# Designing a Binder for 4a-Hydroxytetrahydrobiopterin Dehydratase

Target, 4a-hydroxytetrahydrobiopterin dehydratase from Rhodotorula: MLAHVLSRQHGARVLSSVTQRMSSTSNAALRRQLASPESLEGLQQKGWIVASGPGEGTQKLTRDYKFPNFIEAWGFMSRVAIWAEKLNHHPEWSNVYNRVSIALTTHDEGNRLTALDVKMADRIEQLAGEQAS

Starting binder: MSESARKIYEVVKAVFEAFEEAMADVEDEEEYKALEKRHMRAYLDSLINALRSEDPEISALLSENREELLEAENVDEMLERLKRVLEKV

Computed backbone of the complex, before any changes:
Amino acid sequence: MLAHVLSRQHGARVLSSVTQRMSSTSNAALRRQLASPESLEGLQQKGWIVASGPGEGTQKLTRDYKFPNFIEAWGFMSRVAIWAEKLNHHPEWSNVYNRVSIALTTHDEGNRLTALDVKMADRIEQLAGEQAS
Amino acid sequence: MSESARKIYEVVKAVFEAFEEAMADVEDEEEYKALEKRHMRAYLDSLINALRSEDPEISALLSENREELLEAENVDEMLERLKRVLEKV
């Protein structure tokens, strides 16, 4: 607990400087970039599905998760919600007991898949993996 | 502490760790503290509500100790207080 606070205060200034240089593309810019085929293929290998959306030429990136119980599903959703707000990119999702269904698309790009959808999906996948282990 | 309580503690710990990671780039200490206090309150209230049907005993316990939990200065202290509250079951 204390290590997180001290590490944040001390390392945040240094890491923030390096991270800014390494991660120059803003979320707003990623929202305008169509997702590369390679990035979508990587997510599909992890269990994501590229599905047709409701209109012609639309797509969504979907994933279903199952947890041992409701509180673990709720905790996962809570962590996803934090990152959705941070990235200003929110999923369409549902929860029934221990199951969570997630769909991502970028409405402002005609309901197409963007690099921001990929970034959000990668984060969701990381959060799911941390909970499973 | 019961198995149920231990599981809830670990879930809350993971949520607070996600908050710290997501907000790591917030350099203004005053802004970070405001975001943190808002998160602590919102999450505790959502947890109490979500548990009402799934574990009403723990939901009631958290509700009864709500003000003590929210007096914590940060998420780390709130986790320590939460552990003590949950040890009652």
């Amino acid at each position: 607990m204390l290590a997180h606070v001290l590490s944040r205060q001390h390392g945040a200034r240094v890491l923030s400087s390096v991270t800014q240089r390494m991660s120059s593309t803003s979320n707003a810019a990623l929202r305008r970039q169509l997702a590369s085929p390679e990035s979508l293929e990587g997510l599909q290998q992890k269990g994501w599905i590229v599905a047709s959306g409701p209109g012609e030429g639309t797509q969504k990136l979907t994933r279903d998760y199952k947890f041992p119980n409701f509180i673990e599903a709720w905790g996962f959703m809570s962590r996803v919600a934090i990152w959705a707000e941070k990235l200003n990119h929110h999923p369409e999702w549902s929860n029934v007991y221990n199951r969570v269904s997630i769909a991502l698309t970028t409405h402002d790009e005609g309901n197409r898949l963007t690099a921001l959808d990929v970034k959000m999906a990668d984060r969701i996948e990381q959060l799911a993996g941390e909970q499973a282990s | 502490m019961s198995e149920s309580a231990r599981k809830i503690y670990e879930v809350v710990k993971a949520v607070f760790e996600a908050f710290e990671e997501a907000m790591a780039d917030v350099e203004d200490e005053e802004e970070y503290k405001a975001l943190e206090k808002r998160h602590m309150r919102a999450y505790l209230d959502s947890l109490i509500n979500a548990l009402r049907s799934e574990d009403p005993e723990i939901s009631a316990l958290l509700s009864e100790n709500r003000e003590e939990l929210l007096e914590a200065e940060n998420v780390d202290e709130m986790l320590e207080r939460l552990k003590r509250v949950l040890e009652k079951v």

All structures here are modelled, and every outcome is a prediction computed from them, not a measurement.

## D to Y at position 76, L to A at position 79

The first candidate carries both mutations on helix 4 of the binder. It comes out level with the starting design in the prediction, so the starting design remains the running best. Neither D76 nor L79 has a steady contact with the target, and neither do Y76 and A79. With no contact made or lost at either site, there is probably little here to move the prediction.

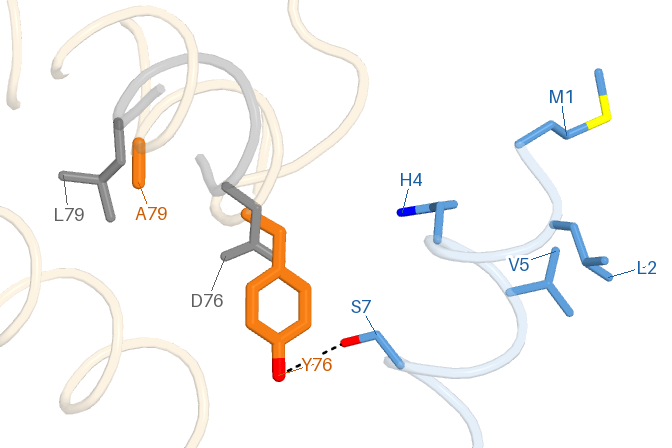
Close-up of D to Y at position 76 and L to A at position 79, with the old side chains in gray, the new ones in orange and the target's M1, L2, H4, V5 and S7 in blue. The close-ups each come from a single predicted structure, whose polar contacts are dashed; the discussion ignores those that don't recur across predictions.

## E to M at position 21, H to F at position 39

Position 21 is on helix 1 and position 39 on helix 2. This candidate comes out behind in the prediction, and the running best is unchanged. E21 packs against the target's W83 and forms a salt bridge with its R123, although the target's E130, of like charge, is close by. M21 keeps W83 but loses the salt bridge, a likely cost because methionine has no charge. F39 still packs against the target's I82, as H39 did. The binder also settles differently on the target, so the two effects can't be separated.

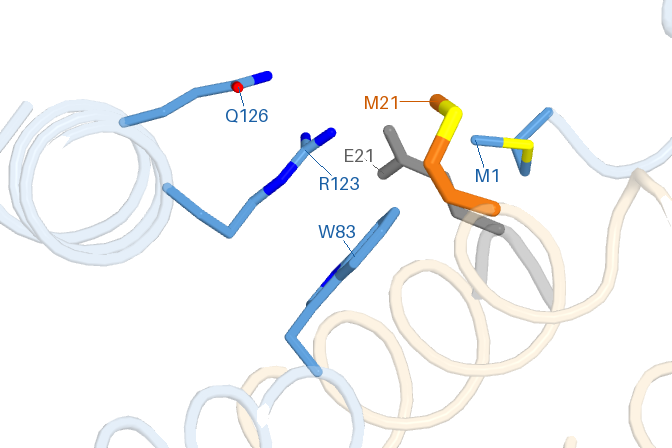
Close-up of E to M at position 21, with the target's M1, W83, R123 and Q126.

## A to Q at position 14, F to W at position 19

Both mutations are on helix 1. In the prediction this candidate comes out ahead, and it becomes the new running best. A14 makes only light contact with the target's R79; Q14 reaches E130 and Q131 as well, still lightly. F19 brushes the target's I82, whereas W19 packs firmly against it. Tryptophan's larger nonpolar surface may help, though the pair was tested together. There is a loss too: the binder's L51 gives up its contact with the target's I71.

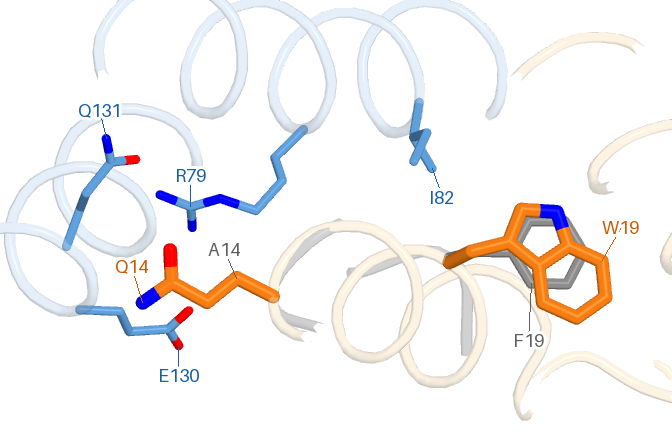
Close-up of A to Q at position 14 and F to W at position 19, with the target's R79, I82, E130 and Q131.

## E to R at position 20, D to Q at position 76

Position 20 is on helix 1, position 76 on helix 4. The candidate falls behind in the prediction and is not carried forward. Neither E20 nor R20 has a steady contact with the target. In the running best, D76 packs against the target's L6, and Q76 loses that contact. The binder's placement shifts as well. One lost contact at the edge is thin evidence, and the contacts don't fully explain the result.

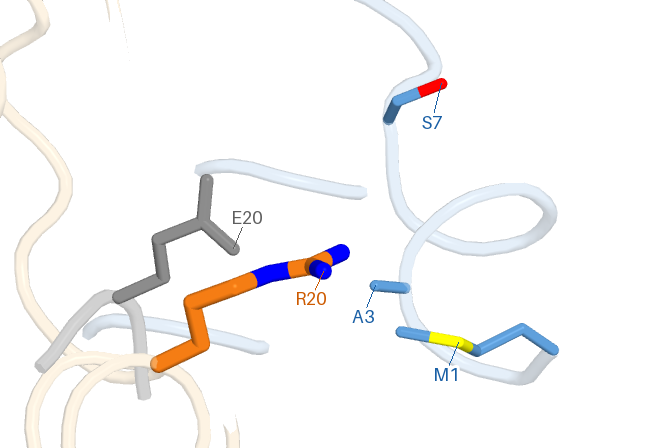
Close-up of E to R at position 20, with the target's M1, A3 and S7.

## K to E at position 7, Q to A at position 14

Both sites are on helix 1, and the second mutation restores the starting residue. Against the running best, this candidate comes out behind in the prediction, so nothing changes. K7 packs against the target's E72 and forms a salt bridge with it. E7 gains a hydrogen bond to the target's N69 and packs against I71, but now sits near E72 with the same negative charge. That repulsion is a likely part of the problem. A14 keeps only the light touch on R79, losing those on E130 and Q131, and the binder shifts.

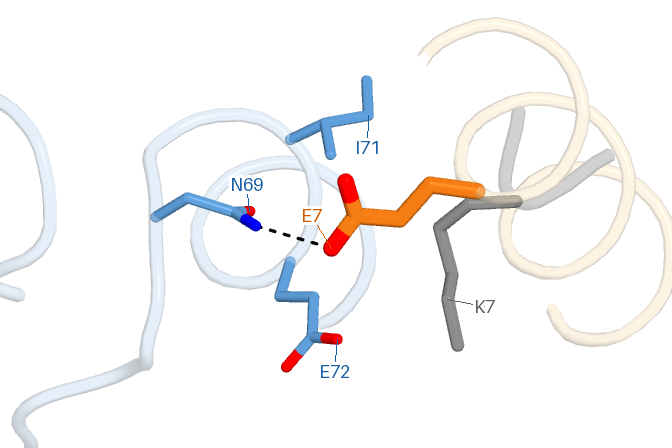
Close-up of K to E at position 7, with the target's N69, I71 and E72.

## E to G at position 21, L to Q at position 47

This candidate returns to position 21 on helix 1 and adds a mutation on helix 2. It comes out far behind in the prediction, and the running best stays. G21 only grazes the target's W83 and has no salt bridge with R123, as expected of a residue with no side chain to offer. Q47 touches the target's I71 and W74 as lightly as L47 did. The binder moves: its L51 gains I71, while its K7 no longer packs against E72.

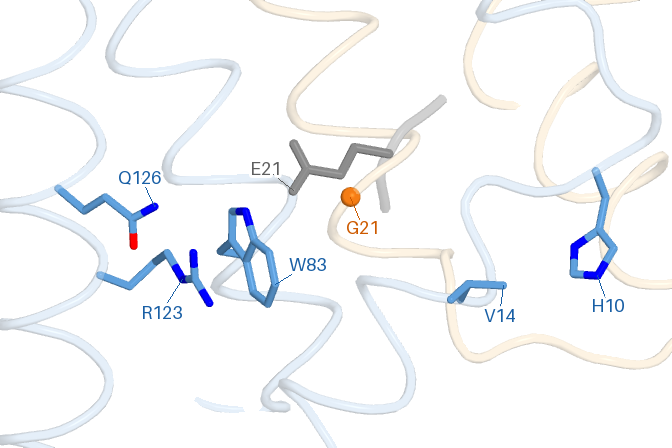
Close-up of E to G at position 21, with the target's H10, V14, W83, R123 and Q126.

## E to L at position 21, S to V at position 46

Here helix 1 receives a leucine at position 21 and helix 2 a valine at position 46. The prediction puts the candidate far behind, and it is set aside. L21 still packs against the target's W83, but the salt bridge with R123 is gone; an uncharged side chain can't replace it, which probably matters. V46 packs against the target's W74, which S46 only grazed. That added contact does not rescue the candidate, whose placement also shifts.

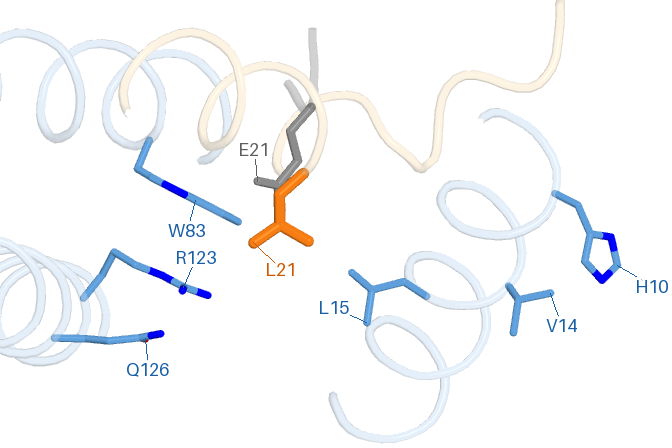
Close-up of E to L at position 21, with the target's H10, V14, L15, W83, R123 and Q126.

## E to Q at position 21, A to V at position 22

These neighbors are both on helix 1. Again the candidate comes out far behind in the prediction, leaving the running best in place. Q21 is close to glutamate in size but has no charge; it loses the salt bridge with the target's R123 and keeps only a light touch on W83. The missing charge is a plausible cause. V22 gains packing against the target's I82 and K86, holds on to W83, and keeps the hydrogen bond from its backbone to K86. The binder shifts, and a cost from V22 can't be ruled out.

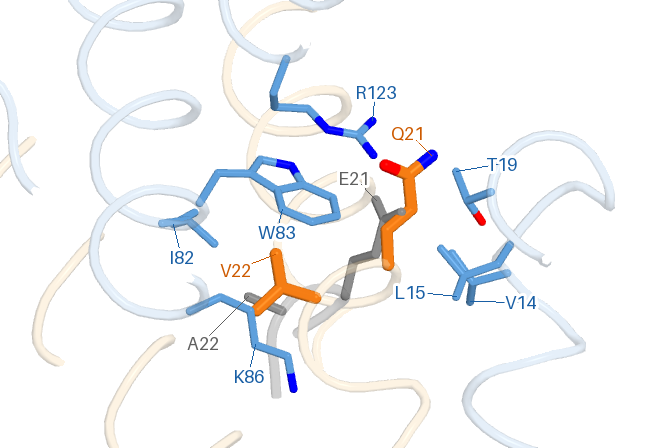
Close-up of A to V at position 22 and E to Q at position 21, with the target's V14, L15, T19, I82, W83, K86 and R123.

## E to Y at position 21, D to W at position 76

An aromatic residue goes in at position 21 on helix 1, and another at position 76 on helix 4. This candidate is behind in the prediction, so the running best holds. Y21 packs against the target's W83 but makes no salt bridge with R123. Aromatic contact alone probably doesn't make up for the lost charge pair. W76 loses the contact that D76 has with the target's L6, so the second mutation may contribute.

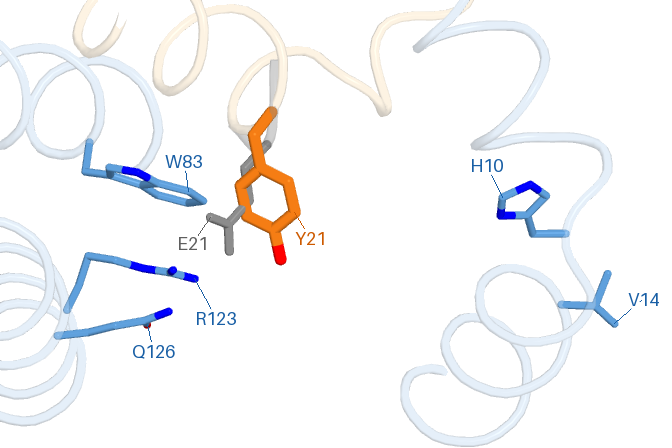
Close-up of E to Y at position 21, with the target's H10, V14, W83, R123 and Q126.

## K to L at position 7, V to I at position 15

Both mutations put larger or more nonpolar side chains on helix 1. The candidate comes out ahead in the prediction and becomes the running best. L7 gives up the salt bridge with the target's E72 but still packs against it, and adds I71. I15 keeps V15's contacts with the target's G75, S78 and R79 and adds W74. More nonpolar contact is the likely benefit, though the pair can't be split.

The binder also shifts. V11 trades I71 for W74, Y43 gains I82, and S46 gains a hydrogen bond to W74, while W19 and H39 lose I82.

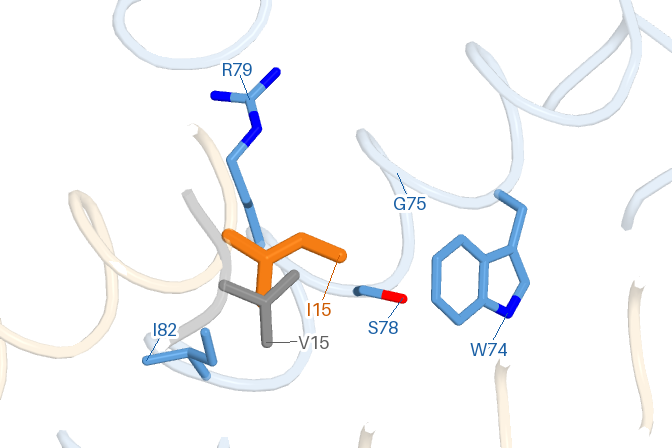
Close-up of V to I at position 15, with the target's W74, G75, S78, R79 and I82.

## L to M at position 7, E to I at position 21

Both positions are on helix 1. This candidate lands far behind in the prediction, and the running best stays. M7 keeps the target's I71 but loses E72. I21 loses both W83 and the salt bridge with R123, and merely grazes the target's L15. Loss of the charge pair is again a likely factor.

Other contacts move with the binder. W19 and H39 regain I82, but I15 loses W74, and V11 exchanges E72 and W74 for I71.

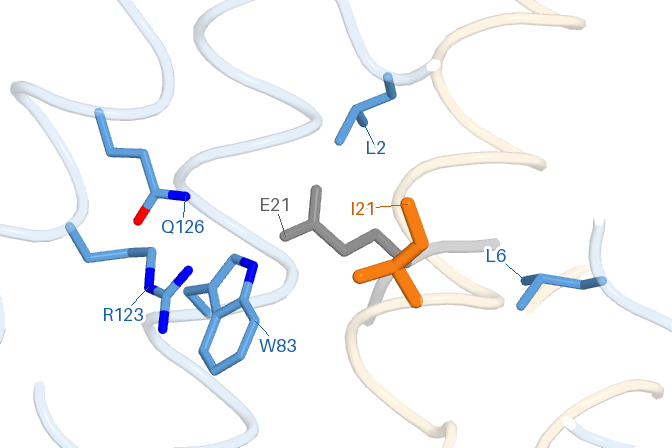
Close-up of E to I at position 21, with the target's L2, L6, W83, R123 and Q126.

## L to V at position 7, E to D at position 27

Position 7 is on helix 1, and position 27 is in a loop. The candidate is level with the running best in the prediction, so it isn't carried forward. The smaller V7 keeps the target's E72 but loses I71. E27 lightly touches the target's H10, R13 and R21; D27, of the same charge, instead makes a hydrogen bond to S17. The binder shifts, and its A50 loses F70. The new hydrogen bond may offset the lost packing.

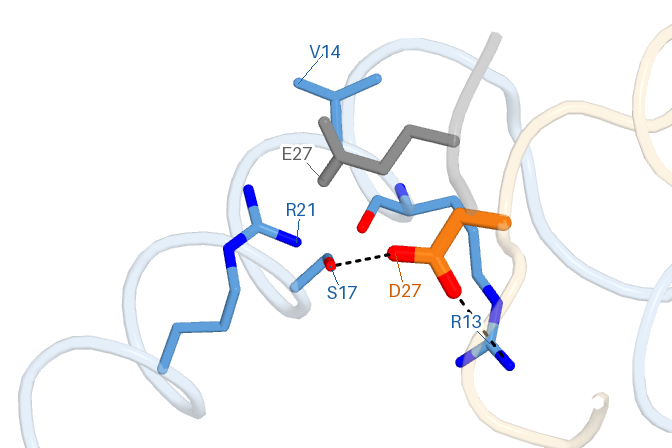
Close-up of E to D at position 27, with the target's R13, V14, S17 and R21.

## I to K at position 15, E to N at position 29

Position 15 is on helix 1, position 29 on helix 2. This candidate comes out far behind in the prediction, and the running best is kept. I15 packs against the target's W74, G75, S78 and R79, while E29 has no steady contact. With the mutations, the model gives no placement reliable enough to read contacts from. Lysine would bring a positive charge to a site next to the target's R79, also positive, which is a likely reason for the trouble.

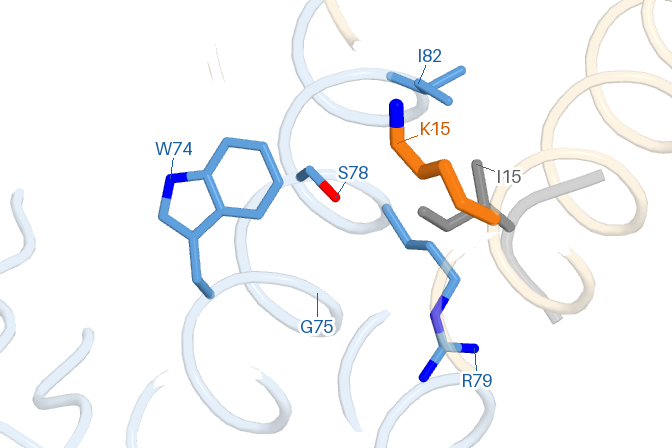
Close-up of I to K at position 15, with the target's W74, G75, S78, R79 and I82.

## Y to L at position 43, S to N at position 46

Both mutations are on helix 2. This candidate comes out ahead in the prediction and is the new running best. Yet the contacts at the two sites shrink. Y43 packs against the target's I82, while L43 only grazes W74. S46 has a hydrogen bond to W74, and N46 touches it lightly. As the binder shifts, W19 and H39 both regain I82. That recovered nonpolar contact may account for the gain, but the contacts don't show which mutation brings it about.

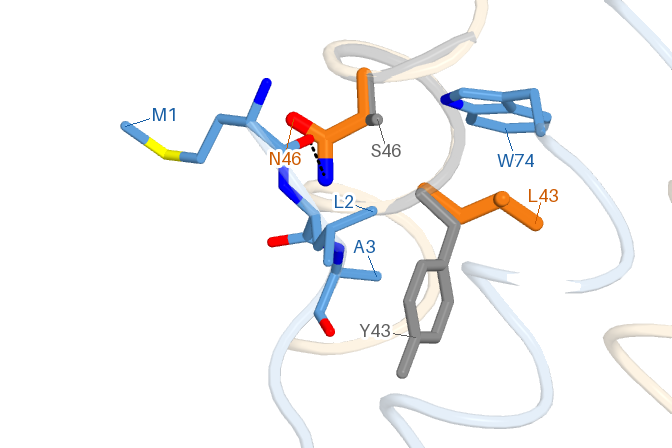
Close-up of S to N at position 46 and Y to L at position 43, with the old binder laid onto the new pose and the target's M1, L2, A3 and W74.

## W to I at position 19, E to Y at position 31

Position 19 is on helix 1, and position 31 on helix 2. In the prediction the candidate comes out level, and the running best stays as it is. I19 packs against the target's I82 just as W19 does, probably because both side chains are large and nonpolar. Neither E31 nor Y31 has a steady contact with the target. The binder shifts without changing the ranking.

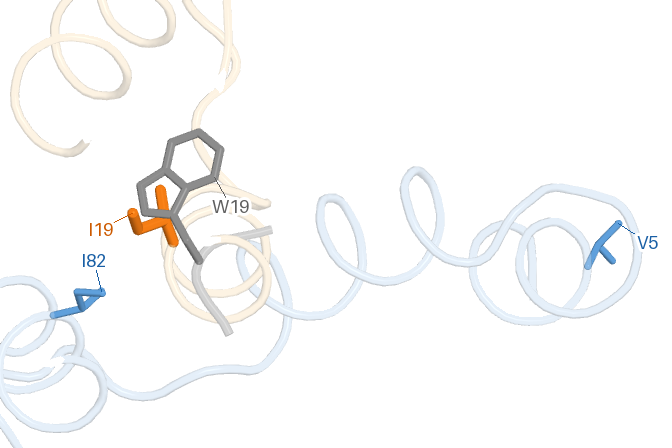
Close-up of W to I at position 19, with the target's V5 and I82.

## L to M at position 47, L to R at position 51

These two sites lie on the face of helix 2 that meets the target. The candidate is far behind in the prediction and goes no further. M47 packs against the target's W74, as L47 does, and R51 still reaches I71, as L51 does. But the binder shifts, and A50 between them loses both F70 and W74. Arginine's charge probably suits this nonpolar patch poorly, though M47 was tested alongside it.

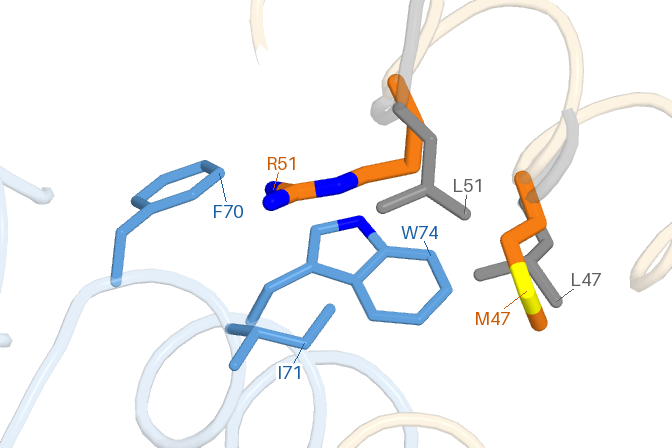
Close-up of L to M at position 47 and L to R at position 51, with the old binder laid onto the new pose and the target's F70, I71 and W74.

## A to Y at position 22, E to R at position 54

Position 22 is on helix 1, position 54 on helix 2. The prediction places this candidate far behind, and the running best stands. A22 packs against the target's W83 and K86, and its backbone hydrogen-bonds to K86. Y22 gains I82 and E85 but loses W83 and that hydrogen bond. R54 keeps E54's packing against F70 and adds Y97. The binder shifts, with H39 losing I82 and L51 losing I71. Tyrosine's bulk is a likely cause.

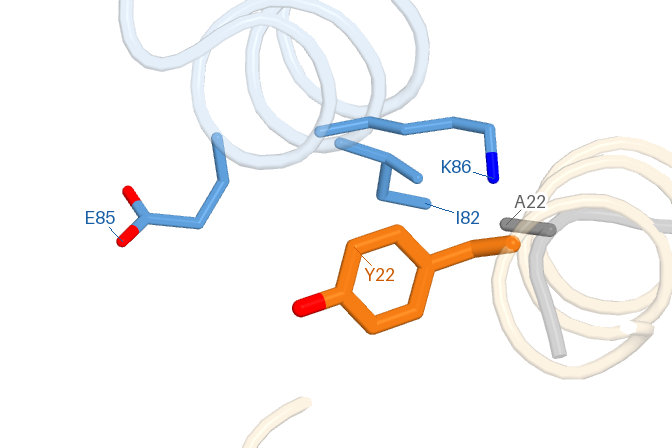
Close-up of A to Y at position 22, with the old binder laid onto the new pose and the target's I82, E85 and K86.

## The best design

The overall best is the candidate that introduced L43 and N46. It also carries L7, Q14, I15 and W19 from earlier steps, and it comes out far ahead of the starting design in the prediction.

Best design: MSESARLIYEVVKQIFEAWEEAMADVEDEEEYKALEKRHMRALLDNLINALRSEDPEISALLSENREELLEAENVDEMLERLKRVLEKV

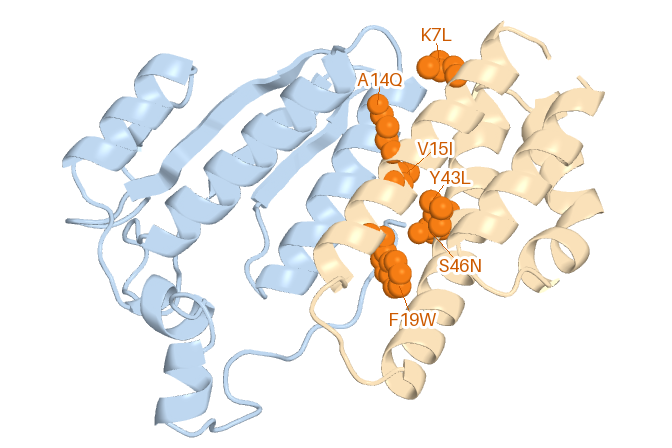
The whole final complex, with the target in pale blue, the binder in pale orange and the side chains that differ from the start as orange spheres.

## What this target wants from a binder

The predictions favor a binder that lays two helices across a largely nonpolar surface, with charged residues placed to meet the target's charges.

On helix 1, positions 7, 11, 15 and 19 call for nonpolar side chains. L7 meets the target's I71 and E72, V11 and I15 meet W74, and W19 meets I82. At position 7, valine is level with leucine, while glutamate, near E72, falls behind. At position 15, lysine is far behind. Tryptophan and isoleucine come out level at position 19, so size and nonpolar character seem to matter more there than an aromatic ring.

Position 21 gives the most consistent lesson. Glutamate packs against W83 and pairs with R123, and all six replacements tried (M, G, L, Q, Y and I) come out behind. Each came with a second mutation, but the pattern favors keeping the negative charge. Nearby, A22 appears to need to stay small: valine and tyrosine both appear in candidates that fall far behind, though never alone. D25, in the loop, forms a salt bridge with K86 and was never varied.

On helix 2, H39 meets I82, while L47, A50 and L51 cover F70, I71 and W74. Nonpolar side chains look best at 47 and 51, and arginine at 51 is best avoided. E54 packs against F70; its replacement by arginine was tried only alongside Y22, so its own effect is unknown. The benefits of Q14, L43 and N46 are likewise tied to the mutations made with them.

Above all, the predictions advise against giving up the charge at position 21, placing a positive charge at 15 or 51, or adding bulk at 22. They also show that a new contact is not a gain in itself, since several candidates add contacts and still fall behind.